Scientist: The target is a DUF2808 domain-containing protein from Cyanophyceae, possibly just one domain of it: MGIGLSAFALIPTSLGAVQLRDGKTYFVQLPMLLGAETTRNSVYVSGATYYFAISLPANMGEPLQKIEISQTEGFETIGFIGDRTVTYLQTEAGRSEVRSKTEITRKEGSDRPTISVSFDSPLPADSQGKLIIGLRPVHNPRYDGVYLFGVTASPQGDRPNSQFLGYGRLSFYSSFH

The starting minibinder is: QDLEDMSKEEIEQYFQNAFQRFIQENDFSASEVRELNAAYQRAMAEGAADREEALRRLKALMKFFEAFAALRQ

This is the structural model for those sequences.
Amino acid sequence: MGIGLSAFALIPTSLGAVQLRDGKTYFVQLPMLLGAETTRNSVYVSGATYYFAISLPANMGEPLQKIEISQTEGFETIGFIGDRTVTYLQTEAGRSEVRSKTEITRKEGSDRPTISVSFDSPLPADSQGKLIIGLRPVHNPRYDGVYLFGVTASPQGDRPNSQFLGYGRLSFYSSFH
Amino acid sequence: QDLEDMSKEEIEQYFQNAFQRFIQENDFSASEVRELNAAYQRAMAEGAADREEALRRLKALMKFFEAFAALRQ
């Protein structure tokens, strides 16, 4: 039963031969952002690590090349120490370090950096496990509240399409009265 | 949390989760999933000016996707 061709006639024309027409590489199944956690949630303290957990499905269809993390909300812009980023893959067998390089970039006119974590070897399309990215802030923000970080994933390829996974949410608290 | 109480970012997160669940719960071919992902990502890349536009566009897109899945029966 050929459901793909007849059913696709009801989808907007932007859905046509996507992988051929625009020449971009897309995942089959997206990684899933499970959330974000901090090791220290008090304002202004140093020594915290912000862990972003990403579930990798067994059928991504393309190897995973890069994760980008950008702060999108919060009263203060949080700065990061790029060479202190840690990345590992957690499975039933245990955890293993994933070799990666971290770049911190800023668009002109913006004080909000993008943290790009690129894997030295793309994670295989049939990976299955929990990818953990630990970012090291210079210090926690001075102002309490909610801070949101947008997360995108890019497949391997010459023209990868970056695909949005969701927001990591971190909350920071003041102990002052 | 009701959709009418959500911010633009909360609406975007809600629909991201709904889309990923929709893909997981349907038995689409790899080619079909790639096309659905591409359509969804184009809608996200176009963006929305405010929460009402985000809600309207993403709700409409998911209705199209659900209709597509129903035609496979």

Colleague: All structures and binding effects here are model predictions, not experimental findings.

Scientist: The first trial mutates the binder with p.Glu9Lys, p.Gln13Gly and p.Ala39Tyr. Glu9 rests on target Leu148 and Tyr167, near the like-charged Glu73. Gln13 touches target Gly166 and hydrogen-bonds to Tyr167's backbone, while Ala39 grazes target Leu15. Does predicted binding strengthen, weaken or hold?

Colleague: It weakens, by this estimate. The variant has no reliable placement on the target. Glycine may loosen the first helix, but no mutation can be singled out.

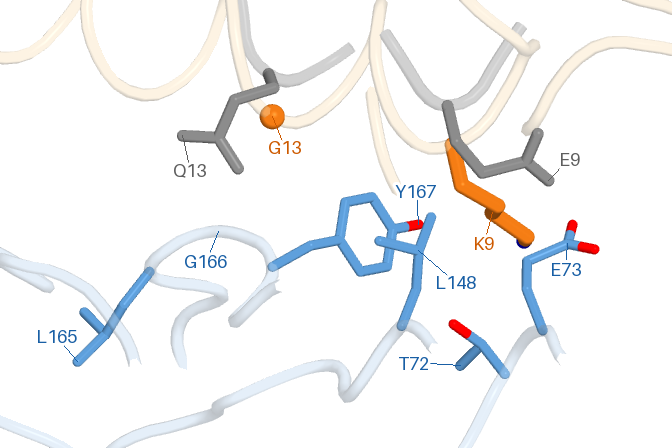
Binder p.Glu9Lys and p.Gln13Gly near target Glu73, Leu148 and Tyr167, with old side chains gray, new ones orange and target residues blue. These views use one predicted model apiece and draw its polar contacts as dashes; the discussion ignores those that don't recur across predictions.

Scientist: Next come p.Glu9Asn, p.Glu35Gln and p.Phe65Gln. Glu35 lies against target Phe8, and Phe65 has no consistent partner. Is this variant expected to bind worse?

Colleague: Yes, worse. Its position is uncertain too, so contacts offer no explanation.

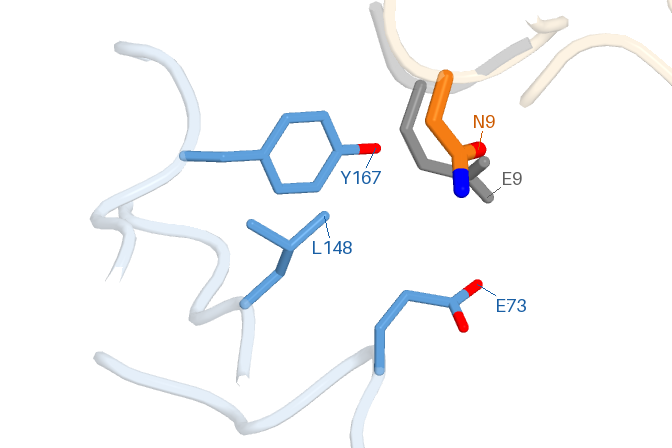
Binder p.Glu9Asn, overlaid on the earlier pose, near target Glu73, Leu148 and Tyr167.

Scientist: What does p.Glu9Lys do to predicted affinity alongside p.Glu32Asp and p.Met44Ala? Glu32 touches target Phe8, and Met44 touches target Phe164.

Colleague: The combination reduces it, again without a dependable pose. Alanine offers Phe164 less hydrophobic surface, which might contribute.

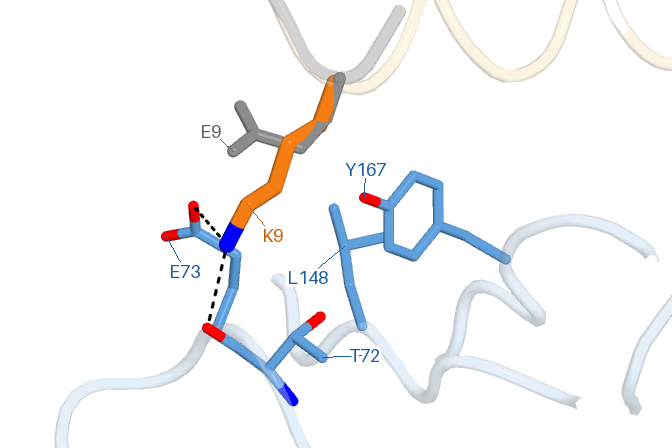
Binder p.Glu9Lys near target Thr72, Glu73, Leu148 and Tyr167.

Scientist: Suppose the design acquires p.Glu9Ser, p.Val33Ile and p.Met44Lys, with Val33 originally against target Val28. Which way would predicted binding move?

Colleague: Downward, most likely, and the docking stays unresolved. Every trial so far changes Glu9, but never alone, so we cannot blame it. The starting design remains the incumbent.

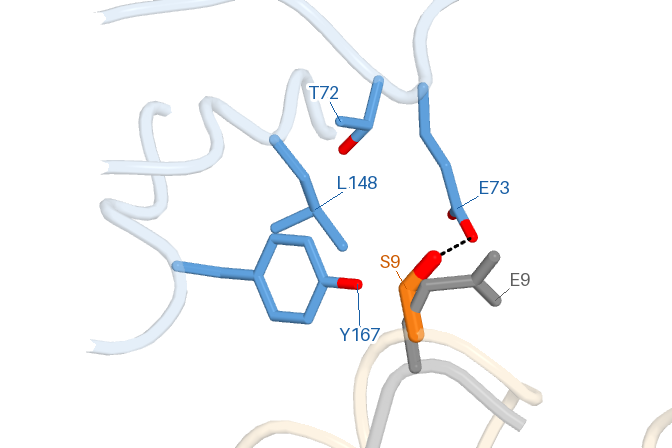
Binder p.Glu9Ser near target Thr72, Glu73, Leu148 and Tyr167.

Scientist: Now take p.Gln16Leu, p.Ala30Pro and p.Val33Arg. Gln16 contacts target Phe164 and Leu165 and hydrogen-bonds to Phe164's backbone. Ala30 and Val33 both meet target Val28. Is affinity predicted to be lost or gained?

Colleague: Gained, by a large margin, and this becomes the incumbent. Leu16 gives up the hydrogen bond but still lies against Phe164 and Leu165, plausibly a better match for that nonpolar strand surface. Pro30 and Arg33 keep touching Val28, and Arg33 hydrogen-bonds to target Gln29. Proline may also steady the start of the second helix. The three mutations share the credit.

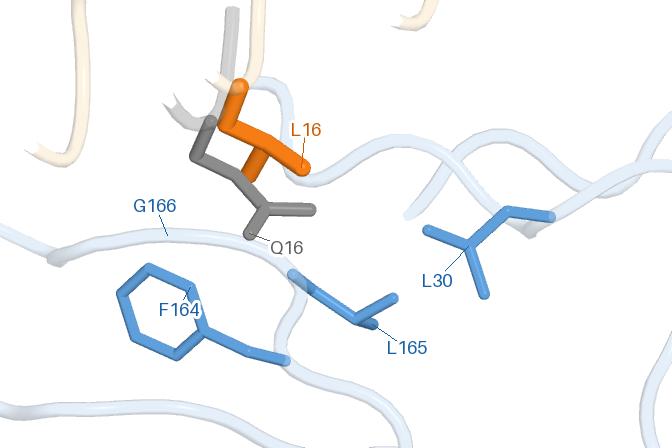
Binder p.Gln16Leu near target Leu30, Phe164 and Leu165.

Scientist: Is modelled binding impaired by p.Gln41Met, p.Phe64Leu and p.Phe68Leu? Gln41 touches target Tyr26 and Gln163 and hydrogen-bonds to the backbone of Ser162 and Phe164. Both binder phenylalanines contact target Phe8, and Phe64 also reaches Ile11.

Colleague: Yes, impaired. The binder shifts, Met41 keeps only Gln163, neither leucine finds a lasting partner, and Met44 leaves Phe164. Losing either the hydrogen bonds or the aromatic contacts could be responsible.

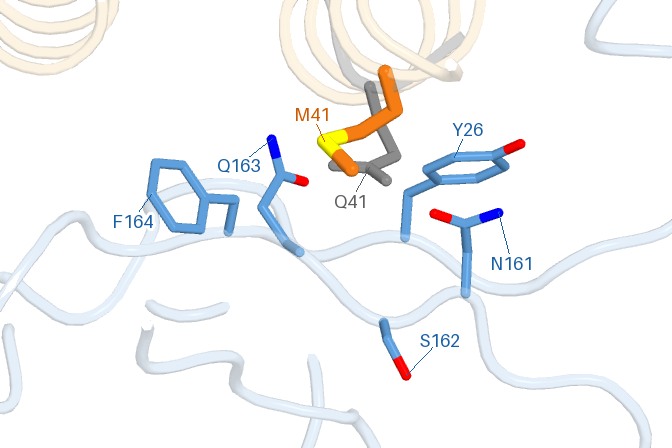
Binder p.Gln41Met near target Tyr26, Ser162, Gln163 and Phe164.

Scientist: What is the estimate for p.Gln41Leu alone, replacing that same backbone-bonding glutamine in the incumbent?

Colleague: Binding is predicted to weaken sharply. Leu41 touches target Tyr26, Asn161 and Gln163, but the pose moves, Arg42 loses its salt bridge to target Asp22, and Met44 again leaves Phe164. Neither leucine nor methionine can replace the amide's hydrogen bonds, which probably anchor this helix.

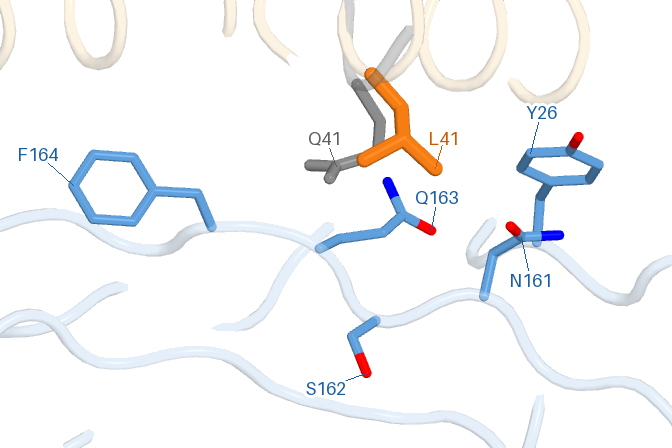
Binder p.Gln41Leu near target Tyr26, Asn161, Gln163 and Phe164.

Scientist: In the third helix, Arg57 sits against target Leu15. Is the p.Arg57Ile variant expected to bind worse?

Colleague: No, better, and it becomes the incumbent. Ile57 only brushes target Met1. As the binder resettles, Glu12 gains packing against target Tyr167, while Gln41 loses its contact with Tyr26. The benefit may be indirect, since isoleucine's own contact explains little.

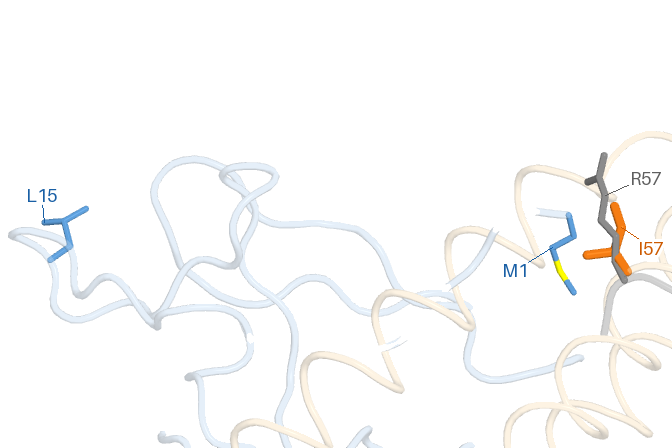
Binder p.Arg57Ile near target Met1 and Leu15.

Scientist: What do p.Arg34Leu, p.Glu35Asp and p.Leu36Ala do to computed affinity? Arg34 touches target Val18 and Val28, forms a salt bridge with Glu62, and hydrogen-bonds to the backbone of Tyr26 and Gly61. Glu35 contacts target Phe8 and Leu20, and Leu36 contacts target Leu5.

Colleague: They reduce it greatly. In a shifted pose, Leu34 meets target Arg21 and Tyr26, and Ala36 meets Phe8. Asp35 keeps Phe8 and bonds to target Ser6 and Arg21. However, Pro30 leaves Val28 and Glu12 stops packing on Tyr167. Losing arginine's polar network is a likely cause, though this trial doesn't isolate it.

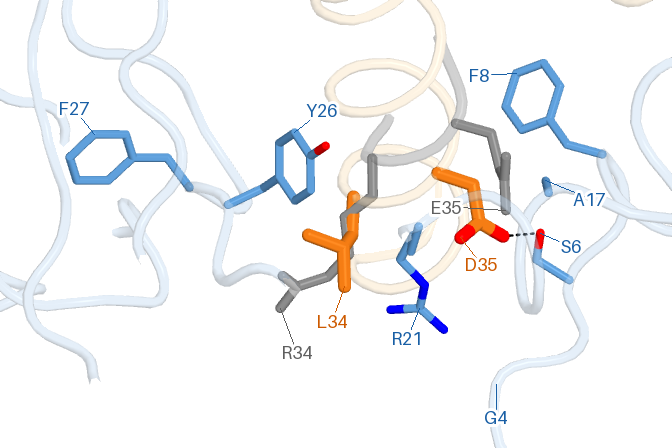
Binder p.Arg34Leu and p.Glu35Asp near target Ser6, Phe8, Arg21 and Tyr26.

Scientist: Glu9 now lies against target Glu73, Leu148 and Tyr167. If the incumbent acquires p.Glu9Pro, where would predicted binding go?

Colleague: Probably nowhere; it stays about flat, and the incumbent stands. Pro9 touches the same residues without the like-charge pairing. Apparently glutamate is dispensable here, and removing its charge brings no net gain in this case.

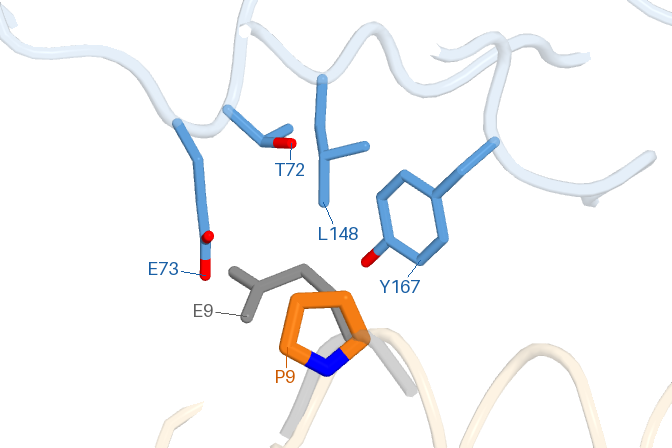
Binder p.Glu9Pro near target Glu73, Leu148 and Tyr167.

Scientist: Gln20 only skims target Pro31 and Met32. Does p.Gln20Met lose or gain predicted affinity?

Colleague: Neither, so it isn't kept. Met20 settles against Met32, and with a shift in pose Phe64 meets target Phe8. The added nonpolar contact seems to bring little.

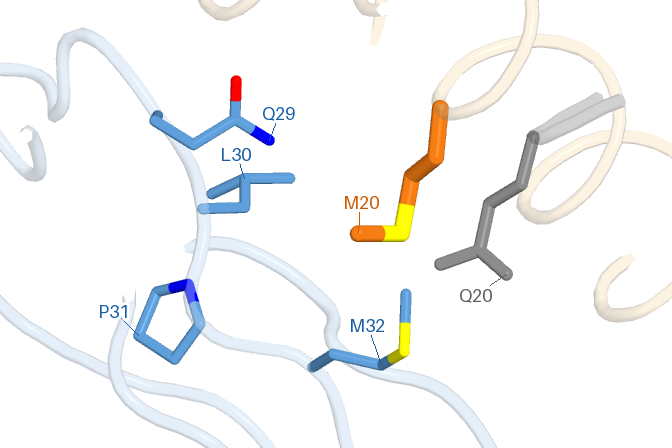
Binder p.Gln20Met near target Pro31 and Met32.

Scientist: Is computed binding impaired by p.Glu9Tyr, p.Gln13Tyr and p.Ser31Lys? Glu9 has the neighbours just mentioned, Gln13 hydrogen-bonds to target Tyr167's backbone, and Ser31 is at the fringe of target Phe8 and Leu10.

Colleague: Yes, severely. Tyr9 adds contact with target Thr72, Tyr13 touches Gly166 without the backbone bond, and Lys31 has no regular partner. The binder moves and Glu12 loses its packing against Tyr167. The bulky rings may displace the first helix, though their separate effects are unknown.

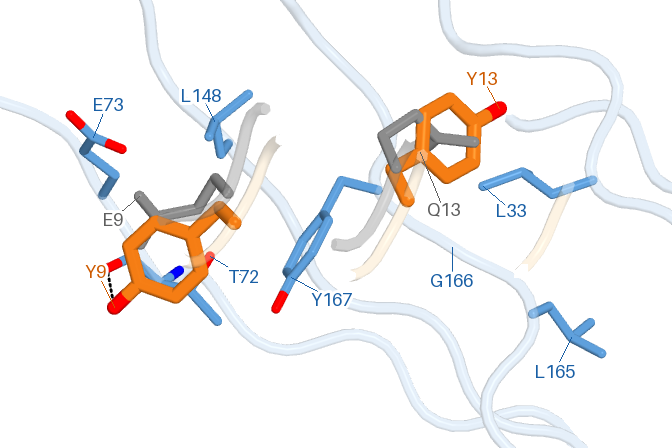
Binder p.Glu9Tyr and p.Gln13Tyr near target Thr72, Glu73, Gly166 and Tyr167.

Scientist: How about p.Glu9Asp alone, shortening the side chain beside target Glu73, Leu148 and Tyr167?

Colleague: It weakens binding, by this estimate. Asp9 keeps those contacts and adds a hydrogen bond to Tyr167, but still faces Glu73's negative charge. The pose shifts and Glu12 no longer packs against Tyr167, which may outweigh the new bond.

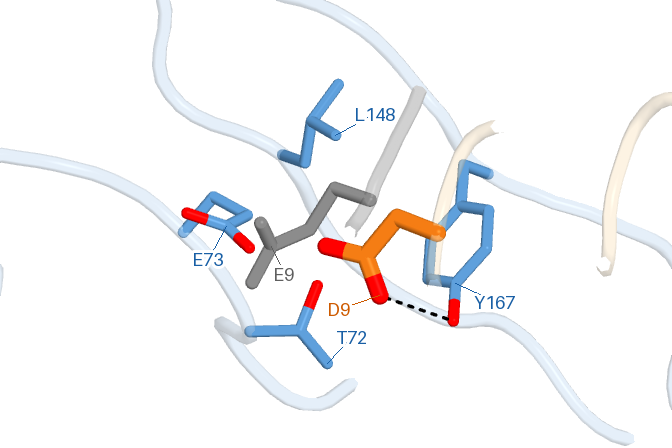
Binder p.Glu9Asp near target Glu73, Leu148 and Tyr167.

Scientist: Tyr40, in the second helix, has no sustained contact with the target. Is p.Tyr40Phe expected to bind worse?

Colleague: Yes, worse. Phe40 has none either, yet the binder shifts. Gln41 gains packing against target Phe164, while Arg34 loses its bond to target Gly61's backbone. The hydroxyl may matter indirectly, but the contacts don't show how.

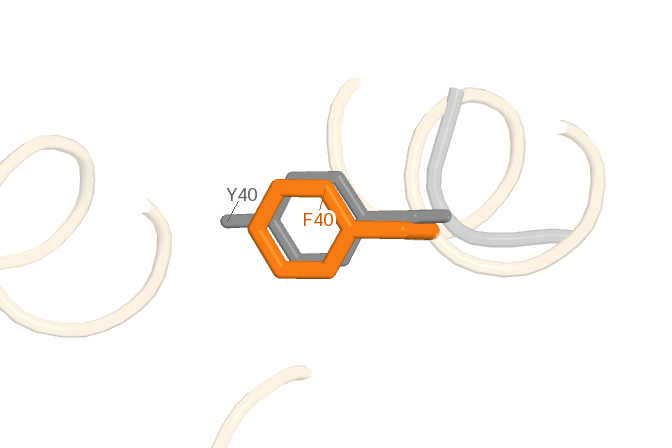
Binder p.Tyr40Phe, with no target residue close enough to draw.

Scientist: Glu12 both leans on and hydrogen-bonds to target Tyr167. What does p.Glu12Asp do to predicted affinity?

Colleague: It reduces it greatly. Asp12 keeps both interactions and also touches target Phe164, but the pose changes. Perhaps the shorter side chain reaches Tyr167 only by pulling the helix out of position; the contacts alone don't explain so large a drop.

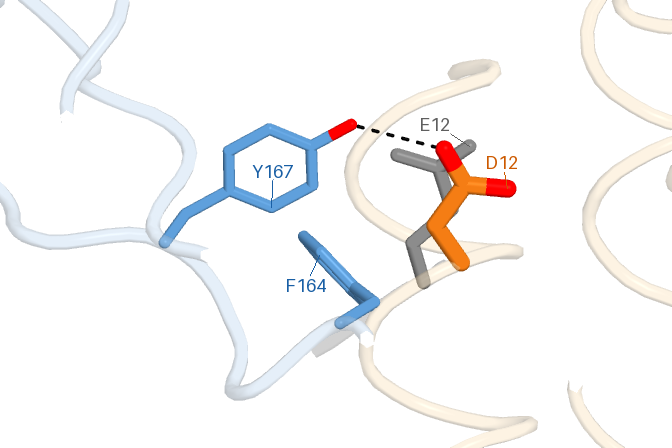
Binder p.Glu12Asp near target Phe164 and Tyr167.

Scientist: Which design comes out best overall?

Colleague: The one carrying p.Gln16Leu, p.Ala30Pro, p.Val33Arg and p.Arg57Ile. It is predicted to bind far better than the start, with a confidently modelled interface. Its sequence is: QDLEDMSKEEIEQYFLNAFQRFIQENDFSPSERRELNAAYQRAMAEGAADREEALRILKALMKFFEAFAALRQ

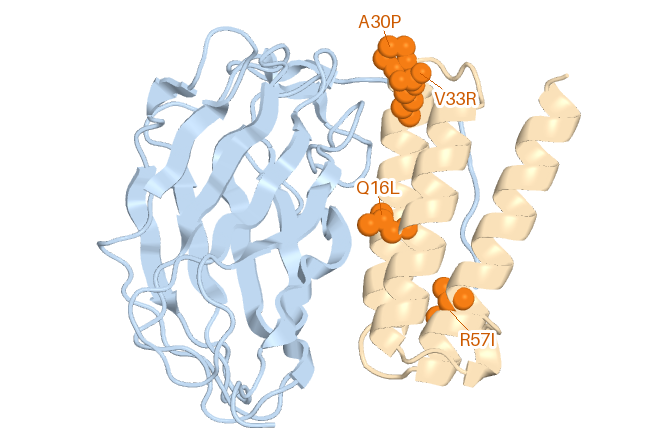
The final complex, with the target pale blue, the binder pale orange and side chains that differ from the start as orange spheres.

Scientist: So what does this target want from a binder?

Colleague: Along the target strand from Phe164 to Tyr167, the predictions favor mixed chemistry. Binder Leu16 and Met44 cover its nonpolar side chains, Gln13 and Gln41 hydrogen-bond to its backbone, and a full-length glutamate at 12 reaches Tyr167.

On the target's loops, the favored design sets Pro30 and Arg33 against Val28, bonds Asn37 to the backbone, and pairs Arg34 with Glu62 and Arg42 with Asp22. Its Leu36, Leu61, Phe64, Phe65 and Phe68 offer hydrophobic surface to target Ile3 and Leu5. Many of these positions are not tested singly.

The predictions also prefer isoleucine to arginine at binder position 57, and tolerate Pro9 or Met20. They disfavor leucine at 41, aspartate at 9 or 12 and phenylalanine at 40. More tentatively, they argue against stripping away Arg34's polar network or putting bulky rings at both 9 and 13.